# An antibody interface on a GPW-like baseplate protein

The starting design is an antibody Fv whose light chain lies along a helix of the target, with the heavy chain's CDR-H3 reaching in beside it. The target is a putative phage-related baseplate assembly protein (GPW-like) from Campylobacterales, or possibly one domain of it. All structures and binding effects described here are computed predictions, not measurements.

Target sequence: MSYLITLEDSIKRILLTPLGTRVMLPTFGSKLHTLIDKRADQTWKLLFISYVYEALKKWEPRAKIRKAIPNIDAVSGEVTISLELESADANQIQKLEIVYASA

Starting design: VH: EVQLVESGGGLVQPGGSLRLSCAASGFTFSSYWMSWVRQAPGKGLEWVANIDPSGSSTYYLDSLKGRFTISRDNAKNSLYLQMNSLRAEDTAVYYCARLLDVNKDNDEPWGQGTLVTVSS VL: DIQMTQSPSSLSASVGDRVTITCRASQGIHKLVAWYQQKPGKAPKLLLYATYFLGSGVPSRFSGSGSGTDFTLTISSLQPEDFATYYCQQLYNGRWTFGQGTKVEIK

Backbone model:
Amino acid sequence: MSYLITLEDSIKRILLTPLGTRVMLPTFGSKLHTLIDKRADQTWKLLFISYVYEALKKWEPRAKIRKAIPNIDAVSGEVTISLELESADANQIQKLEIVYASA
Amino acid sequence: EVQLVESGGGLVQPGGSLRLSCAASGFTFSSYWMSWVRQAPGKGLEWVANIDPSGSSTYYLDSLKGRFTISRDNAKNSLYLQMNSLRAEDTAVYYCARLLDVNKDNDEPWGQGTLVTVSS
Amino acid sequence: DIQMTQSPSSLSASVGDRVTITCRASQGIHKLVAWYQQKPGKAPKLLLYATYFLGSGVPSRFSGSGSGTDFTLTISSLQPEDFATYYCQQLYNGRWTFGQGTKVEIK
Repeated sequence: MSYLITLEDSIKRILLTPLGTRVMLPTFGSKLHTLIDKRADQTWKLLFISYVYEALKKWEPRAKIRKAIPNIDAVSGEVTISLELESADANQIQKLEIVYASA
Repeated sequence: EVQLVESGGGLVQPGGSLRLSCAASGFTFSSYWMSWVRQAPGKGLEWVANIDPSGSSTYYLDSLKGRFTISRDNAKNSLYLQMNSLRAEDTAVYYCARLLDVNKDNDEPWGQGTLVTVSS
Repeated sequence: DIQMTQSPSSLSASVGDRVTITCRASQGIHKLVAWYQQKPGKAPKLLLYATYFLGSGVPSRFSGSGSGTDFTLTISSLQPEDFATYYCQQLYNGRWTFGQGTKVEIK
């Protein structure tokens, strides 16, 4: 964790930044943007959580992900991500909710 | 507790038919994809068919298409496999499975299986 | 259909060993692989899904990696209860297929 950014803020930056959009660091971010205009079926959900894992494993090593759950609101189209993270002492689970795409 | 109990297996002659059933309890059956997977004695796992929650989308192993039909009755919490034109190579234990739904949990329960033997 | 080829077909190992099993898909399937453990006379048990995520109650000594066509299951320190047959499964196209299995035996 840097002194300038919390774990939650770091995770948000990584997941919300499309790959290739940082000129000086084009591998920073995630592939989640490739999924925005697709149907939210079971294949989509499996791809979504795998892309979350990949991005965080590369760019936020303090985030030990145990579980990731995508949720899309059928009415608003809002996409949220529920994350379960292993705490630093490994006996506690930290939960985060991240709005990926608001309606 | 989630339970899946298969029934309807047994001895059948080549060319015959059987209907397998899987009784589900302990969860909202109508919300999940369901699957049949089989395993011949001493062999590996072979996927047979999948069905979506409503019963409107079905998928089959290519070699079984036309002979086997997956269906469900959500009012009875039951999954079915109609097997026609049975052959010796269809001899296997048939498992019923509730497919993972990442929005609900990370569990994929399987039944204990029912043995189908196709022999003269 | 997409073929899943596991390697090795069998292996012998001792308690405490690091064990790696590989699975190759006949075409790209992104991250869409699952792994199962099966003991004799029992139904299979989900170990991993979407390459990385542990199934319910699965110990952290199991881990997965890979992308595209090449995937691995790793057991970091083999325990007595881990002697079983392991299967990979592709989840890509709604037409699931399994690998042929890898039997892990006591050395």

Numbering runs sequentially along each chain. Heavy Asp101 forms a salt bridge with target Lys45, heavy Val102 packs against that lysine, and heavy Asn103 hydrogen-bonds to both it and the backbone of target Pro70. Light His30, Leu32 and Leu91 cover the target's Leu46 and Leu47, while light Tyr49, Ala50 and Phe53 gather around target Ile49. Light Lys31 and Tyr52 meet the target's Ser50 and Glu54. This design is the first lead.

## Around target Leu46 and Leu47

What follows from changing heavy Leu100 to Ile and light His30 to Arg? The pair is predicted to be neutral, so the starting design remains the current lead. Ile100 only grazes target Gln42, as the leucine does, and Arg30 takes over the packing on target Leu47. Neither side chain finds a new partner.

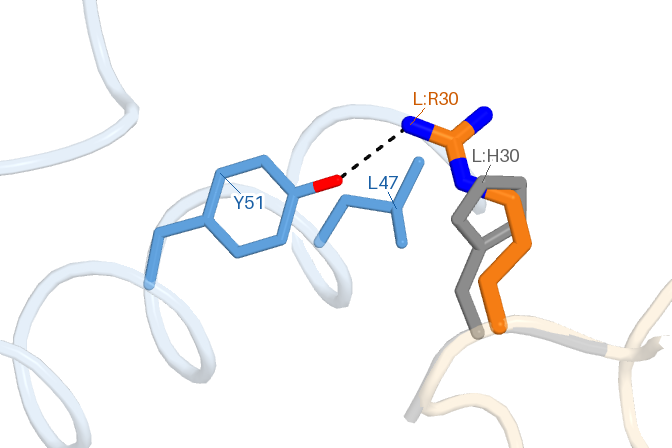
Light His30 to Arg, with the old side chain in gray, the new one in orange, and target Leu47 and Tyr51 in blue. Only one of the repeated predictions is pictured each time, with dashes for its possible hydrogen bonds; only those that persist from model to model count as bonds in the text.

How does a design with heavy Asn106 to Ser and light His30 to Glu compare? Predicted binding is stronger, and both mutations enter the current lead. Glu30 keeps the packing on target Leu47 and adds a hydrogen bond to target Tyr51, whose hydroxyl is a natural partner for a carboxylate. Heavy position 106 just brushes target Lys67 before and after. The glutamate offers the more visible explanation, but the two mutations are not separated.

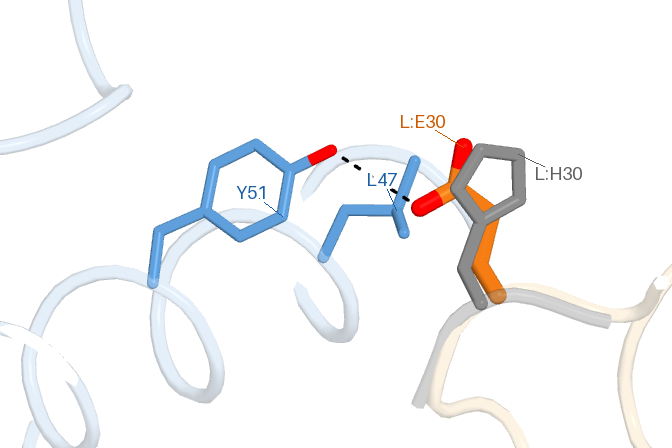
Light His30 to Glu, beside target Leu47 and Tyr51.

What does light Leu91 to Thr do on its own? It brings a predicted gain and is carried forward. In this CDR-L3 position, leucine packs on target Leu46, whereas threonine only skims that residue and target Thr43. Less contact therefore gives the better result. Perhaps a smaller side chain lets the surrounding loops settle more comfortably, though the contacts do not establish this.

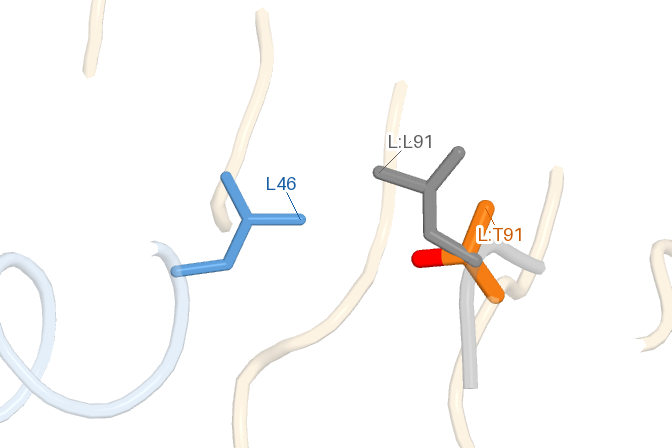
Light Leu91 to Thr, next to target Leu46.

## The heavy-chain loops and the light-chain rim

Does heavy Lys104 to Tyr make a difference? The mutation is predicted to be neutral and is not kept. Although it lies in CDR-H3, neither residue holds a steady contact with the target, so trading a charge for a ring has little to act on.

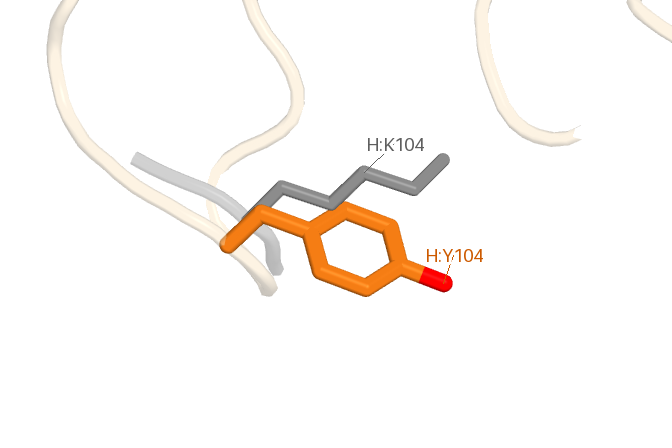
Heavy Lys104 to Tyr, with no target residue near enough to show.

What happens when heavy Trp33 to Tyr accompanies light Phe53 to Gly? The result is a large predicted loss, and the current lead stands. In the lead, Phe53 bridges the target's helix and a neighboring stretch of chain, touching Ile49, Tyr53, Ile65, Lys67 and Ala68. Glycine retains only a faint contact with target Tyr53, and light Tyr52 loses its hydrogen bond to target Glu54. Heavy Tyr33 does pack more closely on target Gln42. Lost packing or a more flexible CDR-L2 could be responsible, but so could the heavy-chain mutation.

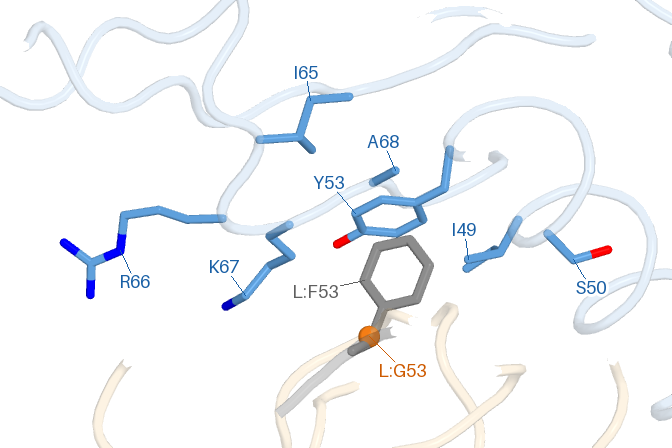
Light Phe53 to Gly, among target Ile49, Tyr53, Ile65, Lys67 and Ala68.

How does heavy Ser106 to Pro fare together with light Glu30 to His? This design is far inferior by the score and is set aside. Its placement on the target is too uncertain to read contacts from. In the current lead, Glu30 forms a salt bridge with target Lys31 as well as its hydrogen bond to target Tyr51, and histidine removes that negative charge. Yet the starting design docks with histidine here, so proline's constraint on the CDR-H3 backbone is also a suspect.

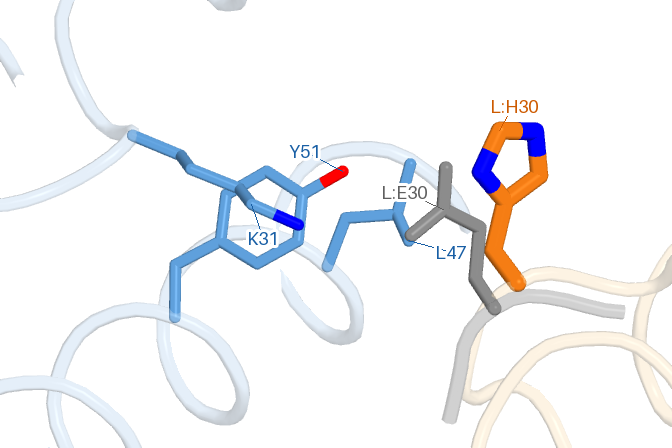
Light Glu30 to His, near target Lys31, Leu47 and Tyr51.

What is the effect of light Phe53 to Ala with light Tyr92 to Asp? Predicted binding is about the same, and the lead is unchanged. Ala53 packs only on target Tyr53, and Asp92 gives up a marginal contact with target Thr43. The salt bridge from heavy Asp101 and the hydrogen bond from light Tyr52 also disappear, while heavy Val102 and light Tyr49 and Ala50 find new packing along the helix. The phenylalanine ring is evidently dispensable in this combination, so its absence alone is a poor explanation for the glycine design's loss.

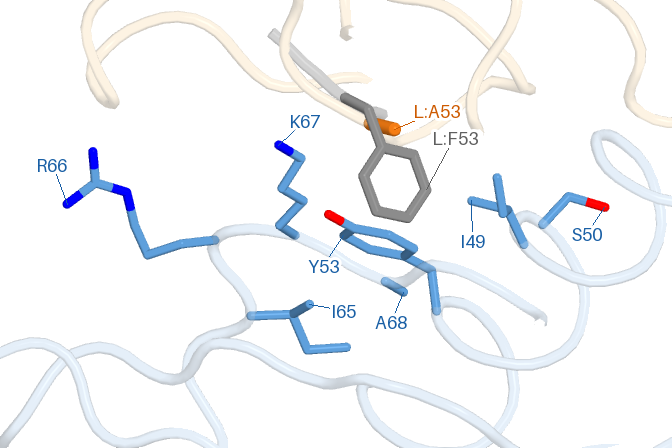
Light Phe53 to Ala, facing target Ile49, Tyr53, Ile65, Lys67 and Ala68.

## CDR-H3 and CDR-H2

What comes of heavy Val102 to Ile? There is no clear predicted gain or loss, and valine stays. Isoleucine keeps the packing on target Lys45 and, being one carbon larger, also reaches target Ile49. The light chain already covers that residue, which may leave little to gain.

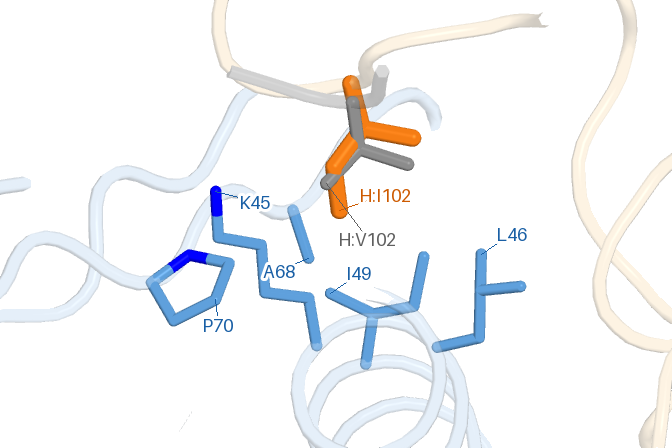
Heavy Val102 to Ile, with target Lys45, Leu46, Ile49 and Pro70.

How does heavy Ser54 to Asp affect the design? It is level with the current lead by the score and is not adopted here. This CDR-H2 position makes no lasting target contact with either side chain. The hydrogen bond between light Glu30 and target Tyr51 drops out of the model without an evident cost, a caution against resting too much on that one bond.

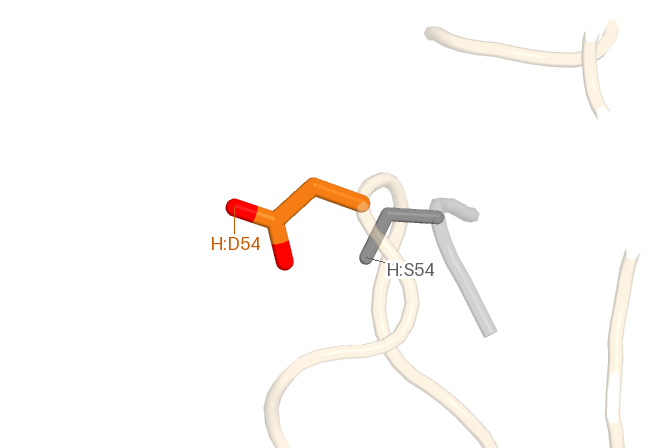
Heavy Ser54 to Asp, with no target residue close enough to draw.

What about heavy Asp101 to Glu combined with heavy Ser106 to Leu? Together they are predicted to be neutral, and neither is retained. The longer acid preserves the salt bridge with target Lys45. Leu106 packs on target Lys67, and heavy Val102 reaches target Ile49, but this extra nonpolar contact yields no net predicted benefit.

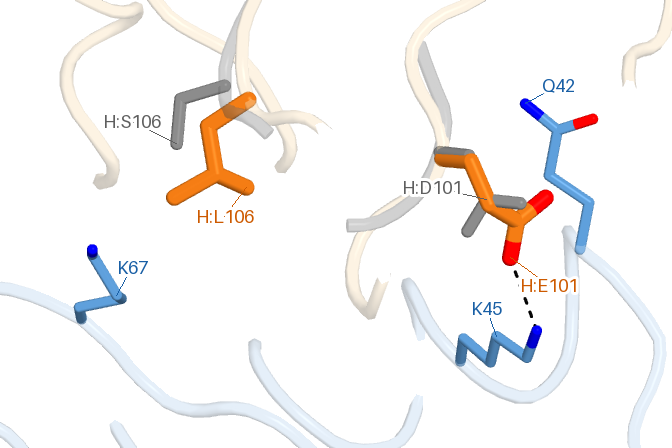
Heavy Asp101 to Glu and Ser106 to Leu, with target Gln42, Lys45 and Lys67.

## The light chain along the target helix

Where do light Glu30 to Arg and light Thr91 to Tyr leave the design? Predicted binding is much weaker, so the current lead holds. Arg30 still packs on target Leu47 but loses the salt bridge with target Lys31 and the hydrogen bond to target Tyr51. Tyr91 puts a bulky ring against target Leu46, and light Tyr52 loses its hydrogen bond to target Glu54. Arginine was tolerated earlier as a replacement for histidine, so the cost may come from giving up the acid, crowding position 91, or both.

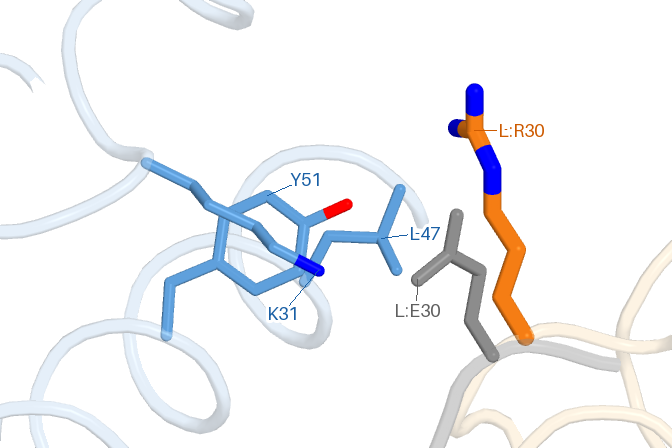
Light Glu30 to Arg, alongside target Lys31, Leu47 and Tyr51.

What results from light Leu32 to Arg plus light Phe53 to Leu? The pair is predicted to be strongly deleterious and is dropped. No reliable binding arrangement emerges, so only the old contacts can guide the reasoning. Leu32 sits against the target's Leu46 and Leu47, a greasy patch poorly suited to a charged side chain. Since even alanine is tolerated at light position 53 in one design, arginine is the likelier cause, though it is not tested alone.

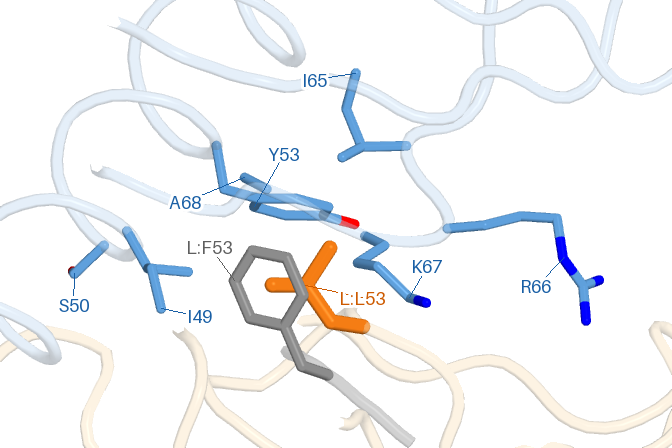
Light Phe53 to Leu, with target Ile49, Tyr53, Ile65, Lys67 and Ala68.

How do light Ala50 to Ile and light Tyr52 to Phe perform? The design is inferior by the score and does not replace the current lead. Ile50 extends its packing from target Ile49 to Leu46 and Ser50, but light Tyr49, Lys31 and Phe53 each lose a contact. Phe52, lacking the hydroxyl, keeps target Tyr53 but loses both the hydrogen bond and the packing with target Glu54. Added bulk may displace the neighbors, and the missing polar contact may contribute.

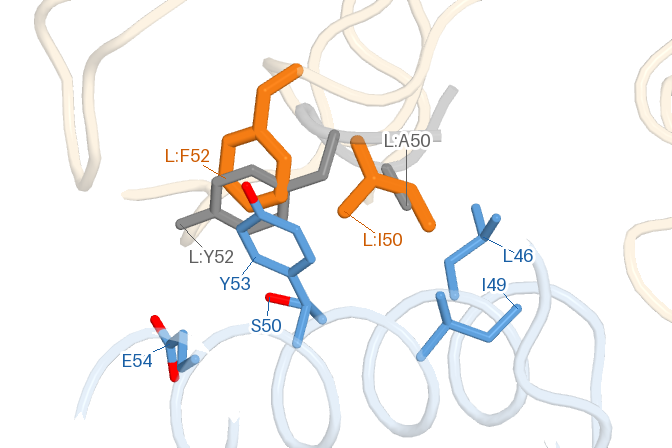
Light Ala50 to Ile and Tyr52 to Phe, against target Leu46, Ile49, Ser50, Tyr53 and Glu54.

## Around target Lys45, Leu46 and Glu54

What does heavy Asn103 to His change? It gives a predicted loss, and asparagine is retained. Histidine still packs on target Lys45 and hydrogen-bonds to the backbone of target Pro70, but the hydrogen bond to the lysine is gone. A new bond from the backbone of light Tyr92 to target Thr43 does not make up the difference. Asparagine's compact amide, able to donate and accept at once, seems better matched to the two partners.

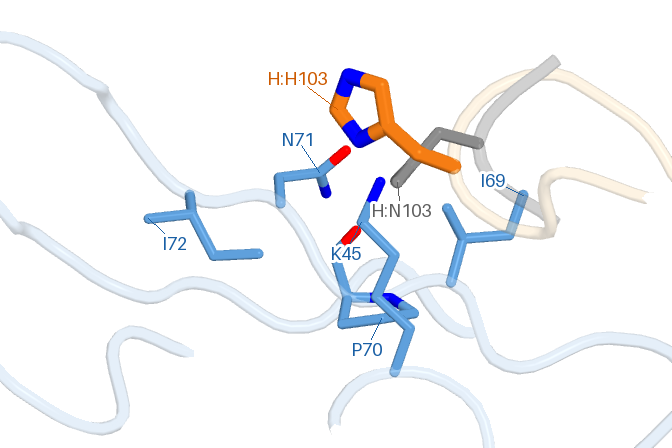
Heavy Asn103 to His, near target Lys45, Ile69, Pro70 and Asn71.

How does light Thr91 to Phe compare with the current lead? Predicted binding is weaker, so threonine stays. The ring packs on target Leu46, as does heavy Val102 now, while heavy Asp101 loses its salt bridge with target Lys45. Leucine and phenylalanine both make more contact than threonine and both fare worse, which suggests that bulk here disturbs the neighboring fit.

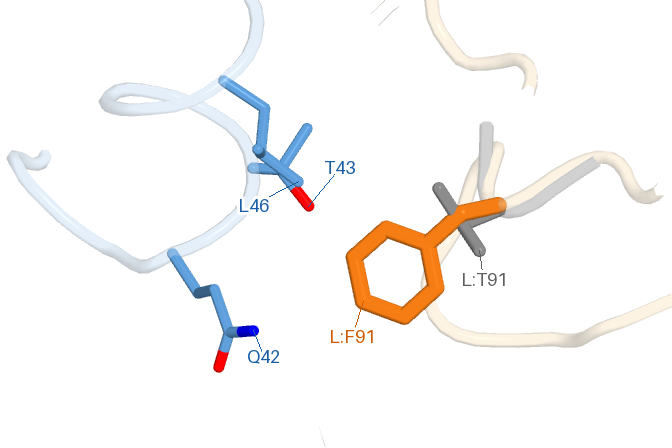
Light Thr91 to Phe, beside target Gln42, Thr43 and Leu46.

What happens with heavy Ser54 to Asp and light Lys31 to Ser? The design is superior by the score and becomes the current lead. Light Ser31 gives up the lysine's packing on target Ser50 and Glu54 and replaces its salt bridge to Glu54 with a hydrogen bond. Light Tyr52 now packs on target Ser50. Heavy Asp54 remains out of contact and was neutral alone, which points to the serine as the source of the gain. A short polar residue may leave room for the tyrosine and lose less freedom on binding than a long lysine.

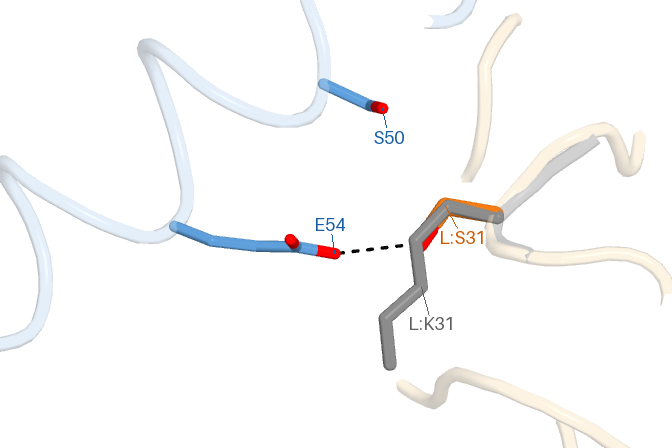
Light Lys31 to Ser, with target Ser50 and Glu54.

## What the target wants

That design is the best overall, with far stronger predicted binding than the start and a confidently modelled interface. It carries heavy Ser54 to Asp and Asn106 to Ser, and light His30 to Glu, Lys31 to Ser and Leu91 to Thr.

Final design: VH: EVQLVESGGGLVQPGGSLRLSCAASGFTFSSYWMSWVRQAPGKGLEWVANIDPDGSSTYYLDSLKGRFTISRDNAKNSLYLQMNSLRAEDTAVYYCARLLDVNKDSDEPWGQGTLVTVSS VL: DIQMTQSPSSLSASVGDRVTITCRASQGIESLVAWYQQKPGKAPKLLLYATYFLGSGVPSRFSGSGSGTDFTLTISSLQPEDFATYYCQQTYNGRWTFGQGTKVEIK

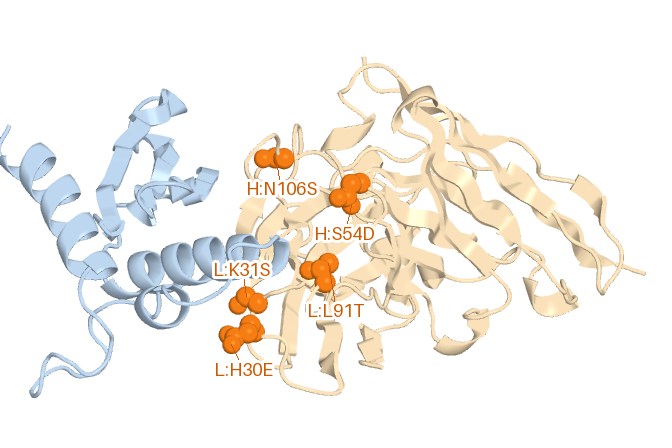
The whole final complex, with the target in pale blue, the binder in pale orange, and side chains that differ from the start as orange spheres.

The predictions favor nonpolar cover over the target's Leu46, Leu47 and Ile49, supplied by light Leu32, Tyr49 and a small Ala50, with a modest threonine at light position 91. Light Phe53 adds broad packing, although one design does as well without it.

Around that patch, they favor well-matched polar groups. Light Glu30 faces target Lys31 and Tyr51, while light Ser31 and Tyr52 offer hydroxyls to target Glu54. At target Lys45, heavy Asn103 provides a link to the Pro70 backbone, heavy position 101 accepts either acid, and heavy position 102 takes valine or isoleucine. The mutations tried at heavy positions 54 and 104, away from the target, matter little on their own.

The clearest things to avoid are bulk at light position 91 and histidine at heavy position 103. On the weaker evidence of paired mutations, the predictions also disfavor arginine at light 32, glycine at light 53, proline at heavy 106, removing the acid at light 30, and enlarging light 50 while stripping the hydroxyl from light 52. On this surface, extra packing alone is no reliable route to stronger predicted binding.